# Editing a minibinder against corrinoid adenosyltransferase

Target, corrinoid adenosyltransferase: MKVYTRKGDDGTTGLLHGGRVAKDSSQPTAYGDVDEAQAVIGLARAVADGELAGILIDIERDLWVVMAELACNPDRLDEAGSRPGPEMVDRLESLIDDVSARFDPPTEFVVPGEDEVSARLDVARAVCRRAERSALSAAAPGSSVVPYLNRLSDLLWTLARWSEGTSVTARSLGDPD

Starting binder, 79 residues: NRYMNVLEAALRATKQLYDKGMSSIEEIFIEGGLMISGMDIFLRIEAMDFIFSNPELLEELRNMSDEELDALIEEFRNQ

Here is the predicted structure of the unmutated complex.
């Protein structure tokens, strides 16, 4: 069995379940952007602890499921052993509701960068929104990929605000203490 | 090279996950990502496609000893 050691030098890449596509086509663009979103969520997790760190690692696992579908040959999706489903989106919605009930959401503009954790979560939110845009061109009809990424950006916003806590929101920028 | 390092990691992860009863390319891709994180996503997909497009290799991996896998990987690196 021969192994070609220069895979991808022709500007193409393989798909799960076979086939090859250009590296700059919609599928590699989308799973590449999701790969980046996962990495940035990892940056947030590196400075998180407790329950927040546990939520973030579970999201990172979910993003492998998202990438597996985005990397799958679209003609062979019926053969996929694992795909994102509505239950994954429902879990994000439940997390948003649960976390939102634990604090008073801001009613005025929030200044990004209040602390290290929330700053990284705000970046992750923005990168996730870019991954969602890329996924619009790549996801199959009826896929849960786009709904998952859309809801994930809402969760990341919610987690960023929760991580700031009421002690942060009790002070306005420019007020002396 | 980087591809050969990724292919080795993918072969070892596939065998370990077969030993745990997984068989779907997606399940192995997903769980393997947790075992070999930090590797290039494009190269991981190439390696998984290579492995799962070779029915003889897949069947051998299911029955291969760790020593036989080491020998196979060395054979690939010497090509």
């Amino acid at each position: 069995m021969k192994v070609y050691t220069r895979k991808g030098d022709d500007g193409t890449t393989g798909l799960l379940h076979g086939g090859r596509v250009a590296k700059d086509s919609s599928q590699p663009t989308a799973y590449g952007d999701v790969d980046e979103a996962q990495a940035v969520i990892g940056l947030a997790r590196a400075v998180a602890d407790g329950e927040l760190a546990g939520i973030l690692i579970d999201i990172e696992r979910d993003l492998w499921v998202v990438m597996a579908e985005l990397a799958c040959n679209p003609d062979r999706l019926d053969e996929a052993g694992s795909r994102p489903g509505p239950e994954m989106v429902d879990r994000l919605e439940s997390l948003i509701d649960d976390v939102s009930a634990r604090f008073d959401p801001p009613t005025e503009f929030v200044v990004p960068g209040e602390d290290e954790v929330s700053a990284r979560l705000d970046v992750a939110r923005a990168v996730c929104r870019r991954a969602e845009r890329s996924a619009l061109s790549a996801a199959a009809p009826g896929s849960s990929v786009v709904p998952y990424l859309n809801r994930l950006s809402d969760l990341l916003w919610t987690l960023a605000r929760w991580s700031e806590g009421t002690s942060v929101t009790a002070r306005s920028l420019g007020d002396p203490d | 090279n980087r591809y050969m390092n990724v292919l080795e990691a993918a072969l070892r992860a596939t065998k370990q996950l077969y030993d745990k009863g997984m068989s779907s390319i997606e399940e192995i891709f997903i769980e393997g990502g947790l075992m070999i994180s930090g590797m290039d996503i494009f190269l991981r997909i190439e390696a998984m496609d290579f492995i799962f497009s070779n029915p003889e290799l897949l069947e051998e991996l299911r029955n291969m000893s760790d020593e036989e896998l080491d020998a196979l990987i060395e054979e690939f690196r010497n090509q």

The site centered on a helical surface of the target, where Tyr31, Trp64 and nearby nonpolar residues lay among the charged Asp35, Glu60 and Arg61. The binder's second and third helices covered this surface and the target's stretch from Thr13 to Arg20, while its first and fifth helices met the target's N-terminal tail. All structures and effects on binding described here are computed, presumably reasonable guesses rather than measurements.

Variant 1. D49S, in the third helix, gave a far better predicted binder. Asp49 had only grazed target Gly14, Leu15, Gly18 and Gly19, whereas the small, neutral serine settled against target Leu16. The second helix also adjusted: binder Glu26 traded a hydrogen bond with target His17 for one with Ser82, and binder Phe29 gained a backbone hydrogen bond to target Trp64. The benefit may therefore have arisen partly away from the edit. This variant became the parent.

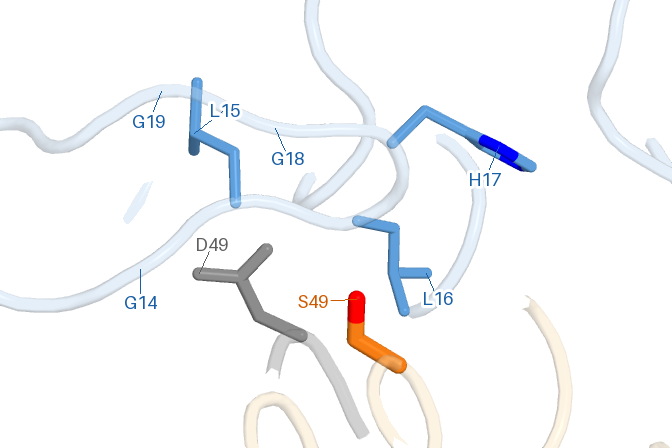
D49S beside target Gly14 through Gly19, with the old side chain gray, the new one orange and target residues blue. Throughout, dashed lines are the polar contacts of just the one model drawn; only those that persist from model to model count as bonds in the text.

Variant 2. Y3F, in the first helix, left predicted binding about the same. Tyr3 had no consistent contact in the parent, and removing its hydroxyl let the ring rest on target Val3. That nonpolar contact brought no clear advantage, and the edit was not kept.

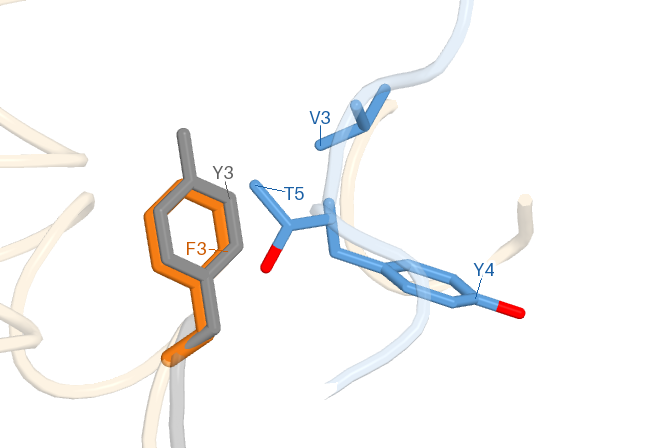
Y3F near target Val3, Tyr4 and Thr5.

Variant 3. L34M/F42D produced a predicted binder comparable to the parent. In the second helix, methionine lay against target Glu60 and Arg61 as leucine had. In the third, Phe42 had covered target Thr13, Lys23, Pro28 and Tyr31, a patch the short aspartate hardly reached. New contacts, including a salt bridge from binder Glu46 to target Lys7, may have offset the loss. The parent stayed.

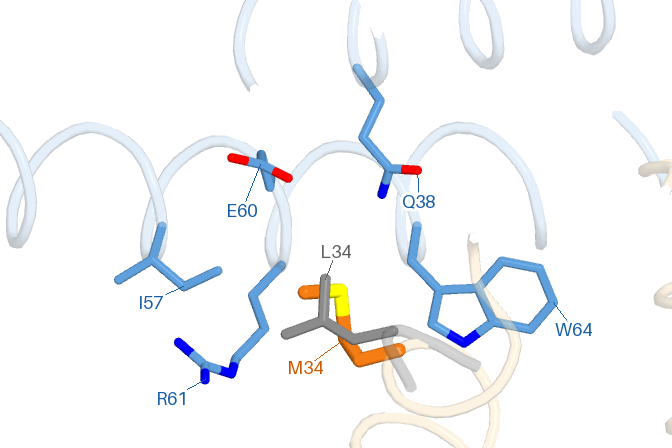
L34M among target Gln38, Ile57, Glu60, Arg61 and Trp64.

Variant 4. With E26K/F42D, the design was neither a better nor a poorer predicted binder. Lys26, in the second helix, still touched target Ser82, but lacked glutamate's hydrogen bond to it and its contact with Gly81. Binder Asp42 again gave up the ring's packing, and binder Ile41 again reached target Met67, perhaps in compensation. Neither edit was carried forward.

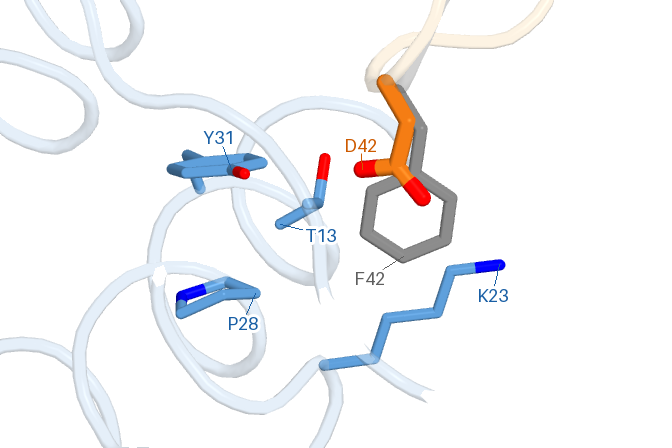
F42D facing target Thr13, Lys23, Pro28 and Tyr31.

Variant 5. G33P/M48V made a far poorer predicted binder and was discarded. In the parent, Gly33 of the second helix had skimmed target Trp64, and Met48 of the third had leaned on it. The variant could not be placed reliably on the target, so its contacts were unknown. Proline can disrupt a helix, and valine lacks methionine's reach, so either edit could have been responsible.

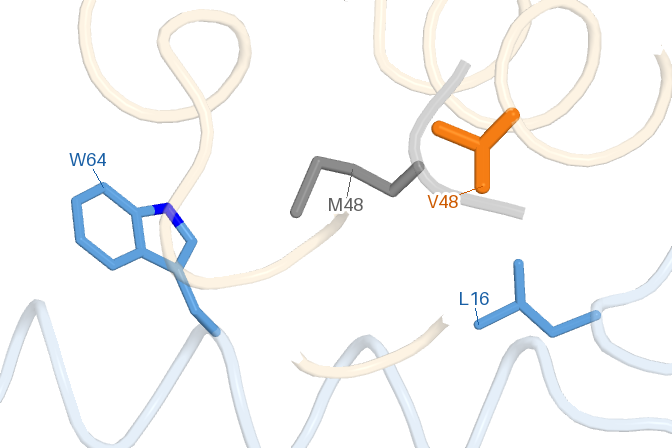
M48V with target Leu16 and Trp64.

Variant 6. E31D, in the second helix, yielded a much poorer predicted binder. Glu31 had both lain along target Arg61 and formed a salt bridge with it. Aspartate, shorter by one methylene, kept the bridge but lost the packing. This suggested that negative charge alone was not enough and that side-chain length mattered. Glutamate was retained.

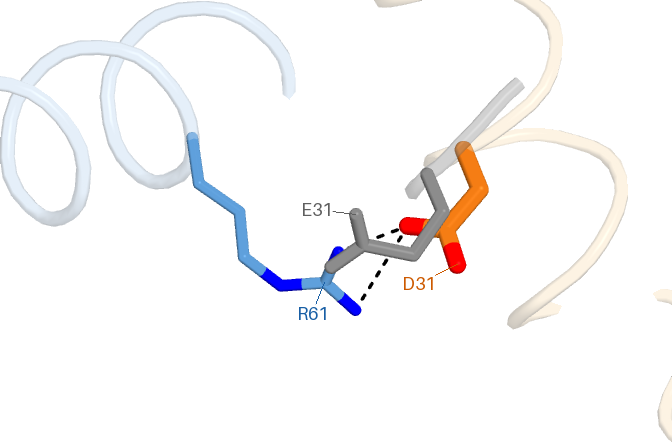
E31D next to target Arg61.

Variant 7. I41D/I45M, both in the third helix, also gave a far poorer predicted binder. Ile41 had sat against target Tyr31 and Asp35, and Ile45 among target Leu16, Tyr31, Trp64 and Ala71. No dependable bound arrangement emerged for the variant. A carboxylate beside target Asp35 could have been repelled, and flexible methionine might have fitted the nonpolar cluster less well, but the effects were not separated. Both isoleucines stayed.

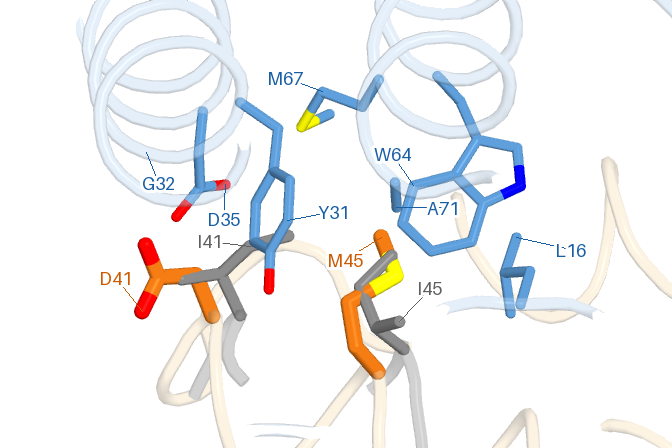
I41D/I45M amid target Leu16, Tyr31, Gly32, Asp35, Trp64, Met67 and Ala71.

Variant 8. Y3F/N5D, both in the first helix, resulted in a better predicted binder. Phe3 lay against target Val3 and Tyr4, where tyrosine had made no lasting contact. Binder position 5 had no regular target partner as either asparagine or aspartate. Since Y3F alone had changed little on the same parent, N5D appeared to contribute, by itself or together with Phe3, although the contacts did not show how. Both edits entered the parent.

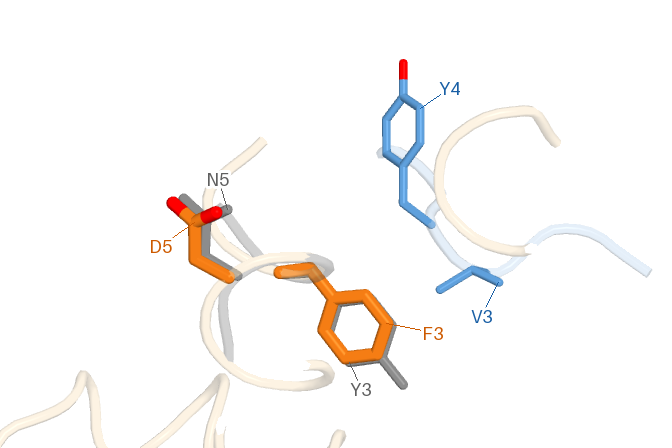
Y3F/N5D with target Val3 and Tyr4.

Variant 9. E26D/S49D made a better predicted binder again. The shorter Asp26 preserved glutamate's contact with target Gly81. Binder position 49 returned to its original aspartate, which now kept serine's packing against target Leu16 and added a hydrogen bond to the backbone of target His17. Because removing this aspartate had helped greatly in variant 1, its value may have depended on the surrounding sequence, or E26D may have supplied the gain. The pair was carried forward.

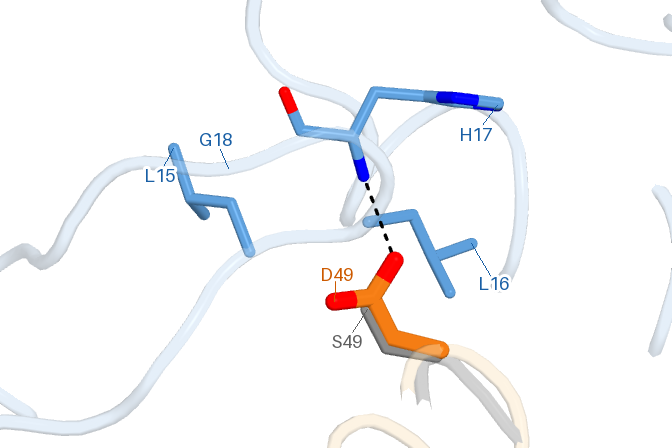
S49D alongside target Leu15, Leu16, His17 and Gly18.

Variant 10. A far poorer predicted binder came from E31L/F42A. Leucine could not form Glu31's salt bridge and scarcely met target Arg61. Alanine only brushed target Thr13, where Phe42 had spanned Thr13, Lys23 and Tyr31. The earlier results at these positions made the loss of binder Glu31 the likelier cause, though this pair did not isolate it. The parent was unchanged.

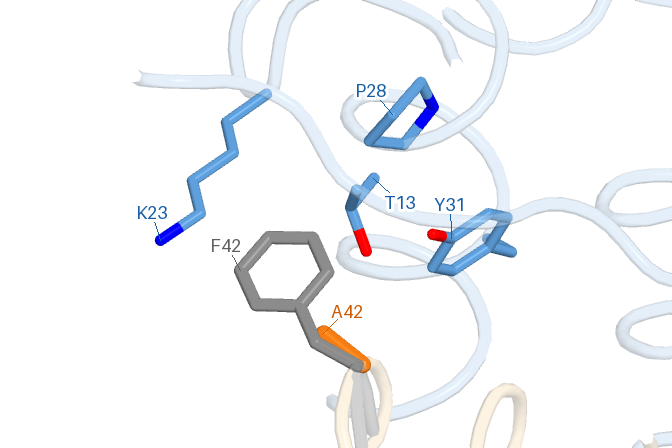
F42A opposite target Thr13, Lys23, Pro28 and Tyr31.

Variant 11. F29L/I41F was a much poorer predicted binder and was dropped. Phe29, in the second helix, had rested on target Trp64 and Ala68, and binder Ile41 on target Tyr31 and Asp35. The variant's placement was too uncertain to read new contacts. Removing a ring beside the tryptophan may have left a gap, while adding one at position 41 may have crowded the interface.

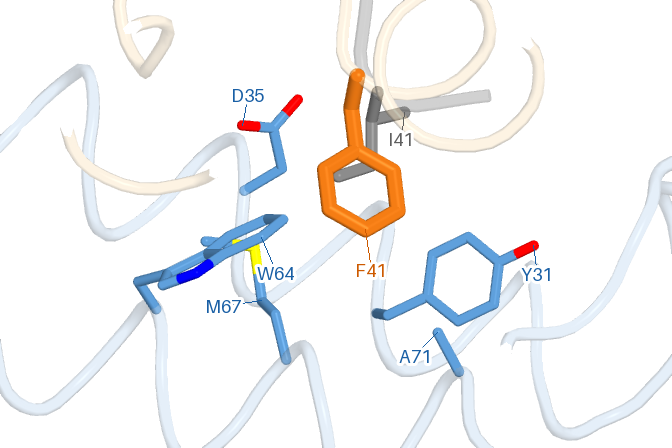
I41F with target Tyr31, Asp35, Trp64, Met67 and Ala71.

Variant 12. M48F/F76Y turned the parent into a far poorer predicted binder. The rigid Phe48 ring did not maintain methionine's contact with target Trp64, and the binder's second helix lost packing against target Glu60 and Arg61. Tyr76, in the fifth helix, met target Val3 as phenylalanine had. The contacts pointed toward M48F, without excluding a cost from the added hydroxyl. Neither edit was kept.

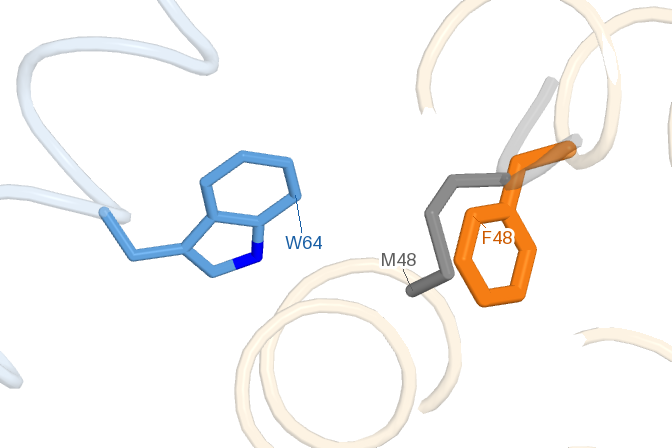
M48F near target Trp64.

Variant 13. With E31Q/R44H, predicted binding was again far poorer. Binder Glu31 had formed a salt bridge with target Arg61, and binder Arg44, in the third helix, with target Asp35. Neutral glutamine held no persistent contact, and the shorter, mostly uncharged histidine merely grazed target Trp64. The binder also shifted on the target, suggesting that one or both charge pairs had helped position it. The variant was set aside.

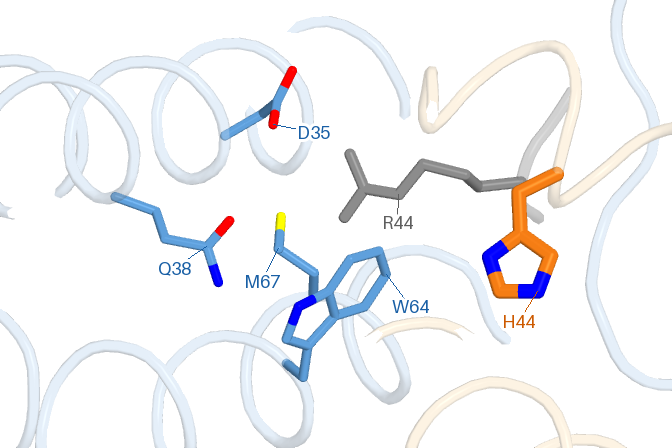
R44H among target Asp35, Gln38, Trp64 and Met67.

Variant 14. I30M/S37Q led to a far poorer predicted binder. Ile30, in the second helix, had touched target Arg61, Val65 and Ser82. Of these, methionine kept only Val65, though its backbone gained a hydrogen bond to target Trp64. In the following binder loop, Gln37 touched target Gln38 without the hydrogen bond that Ser37 had made. Both longer side chains may have suited these close approaches badly, and the parent stood.

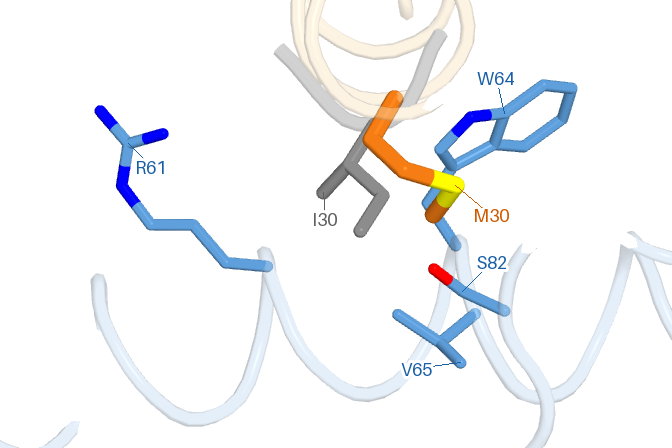
I30M beside target Arg61, Trp64, Val65 and Ser82.

Variant 15. F42Q gave a poorer predicted binder and was not adopted. Glutamine reached the same target residues as phenylalanine, Thr13, Lys23 and Tyr31, so the contacts did not readily explain the decline. An amide may have packed less well than a ring. Yet aspartate had been tolerated here alongside other edits in an earlier parent, so any preference for the ring seemed to depend on context.

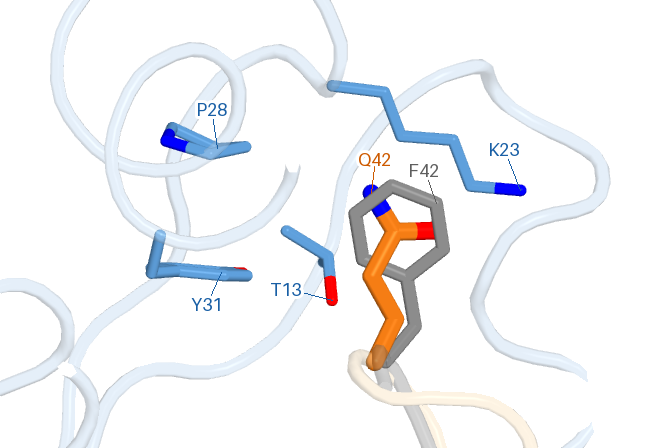
F42Q with target Thr13, Lys23, Pro28 and Tyr31.

The best design overall was variant 9, a far better predicted binder than the start, with a confidently modelled interface. It carried Y3F/N5D/E26D, since position 49 had returned to aspartate.

Final binder: NRFMDVLEAALRATKQLYDKGMSSIDEIFIEGGLMISGMDIFLRIEAMDFIFSNPELLEELRNMSDEELDALIEEFRNQ

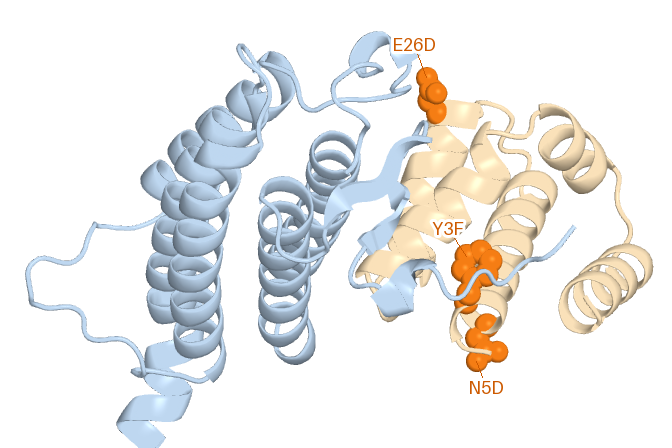
The whole final complex, with the target pale blue, the binder pale orange and the side chains that differ from the start as orange spheres.

Against this target, the predictions favored a closely fitted nonpolar center: aromatic Phe29 and flexible Met48 on target Trp64, branched Ile41 and Ile45 around target Tyr31, and Ile30 on target Val65. Around it they favored matched polar partners, with binder Glu31 on target Arg61, binder Arg44 on target Asp35 and binder Ser37 on target Gln38. Of these, only the preference for glutamate at position 31 was isolated, and the rest were inferred from paired edits. Toward the edges, the predictions favored binder Phe3 together with Asp5, Asp26 together with Asp49, and less strictly a ring at position 42. They argued against shortening or neutralizing binder Glu31 and, on the evidence of pairs, against resizing the central side chains, placing an acid opposite target Asp35 or putting proline in the second helix.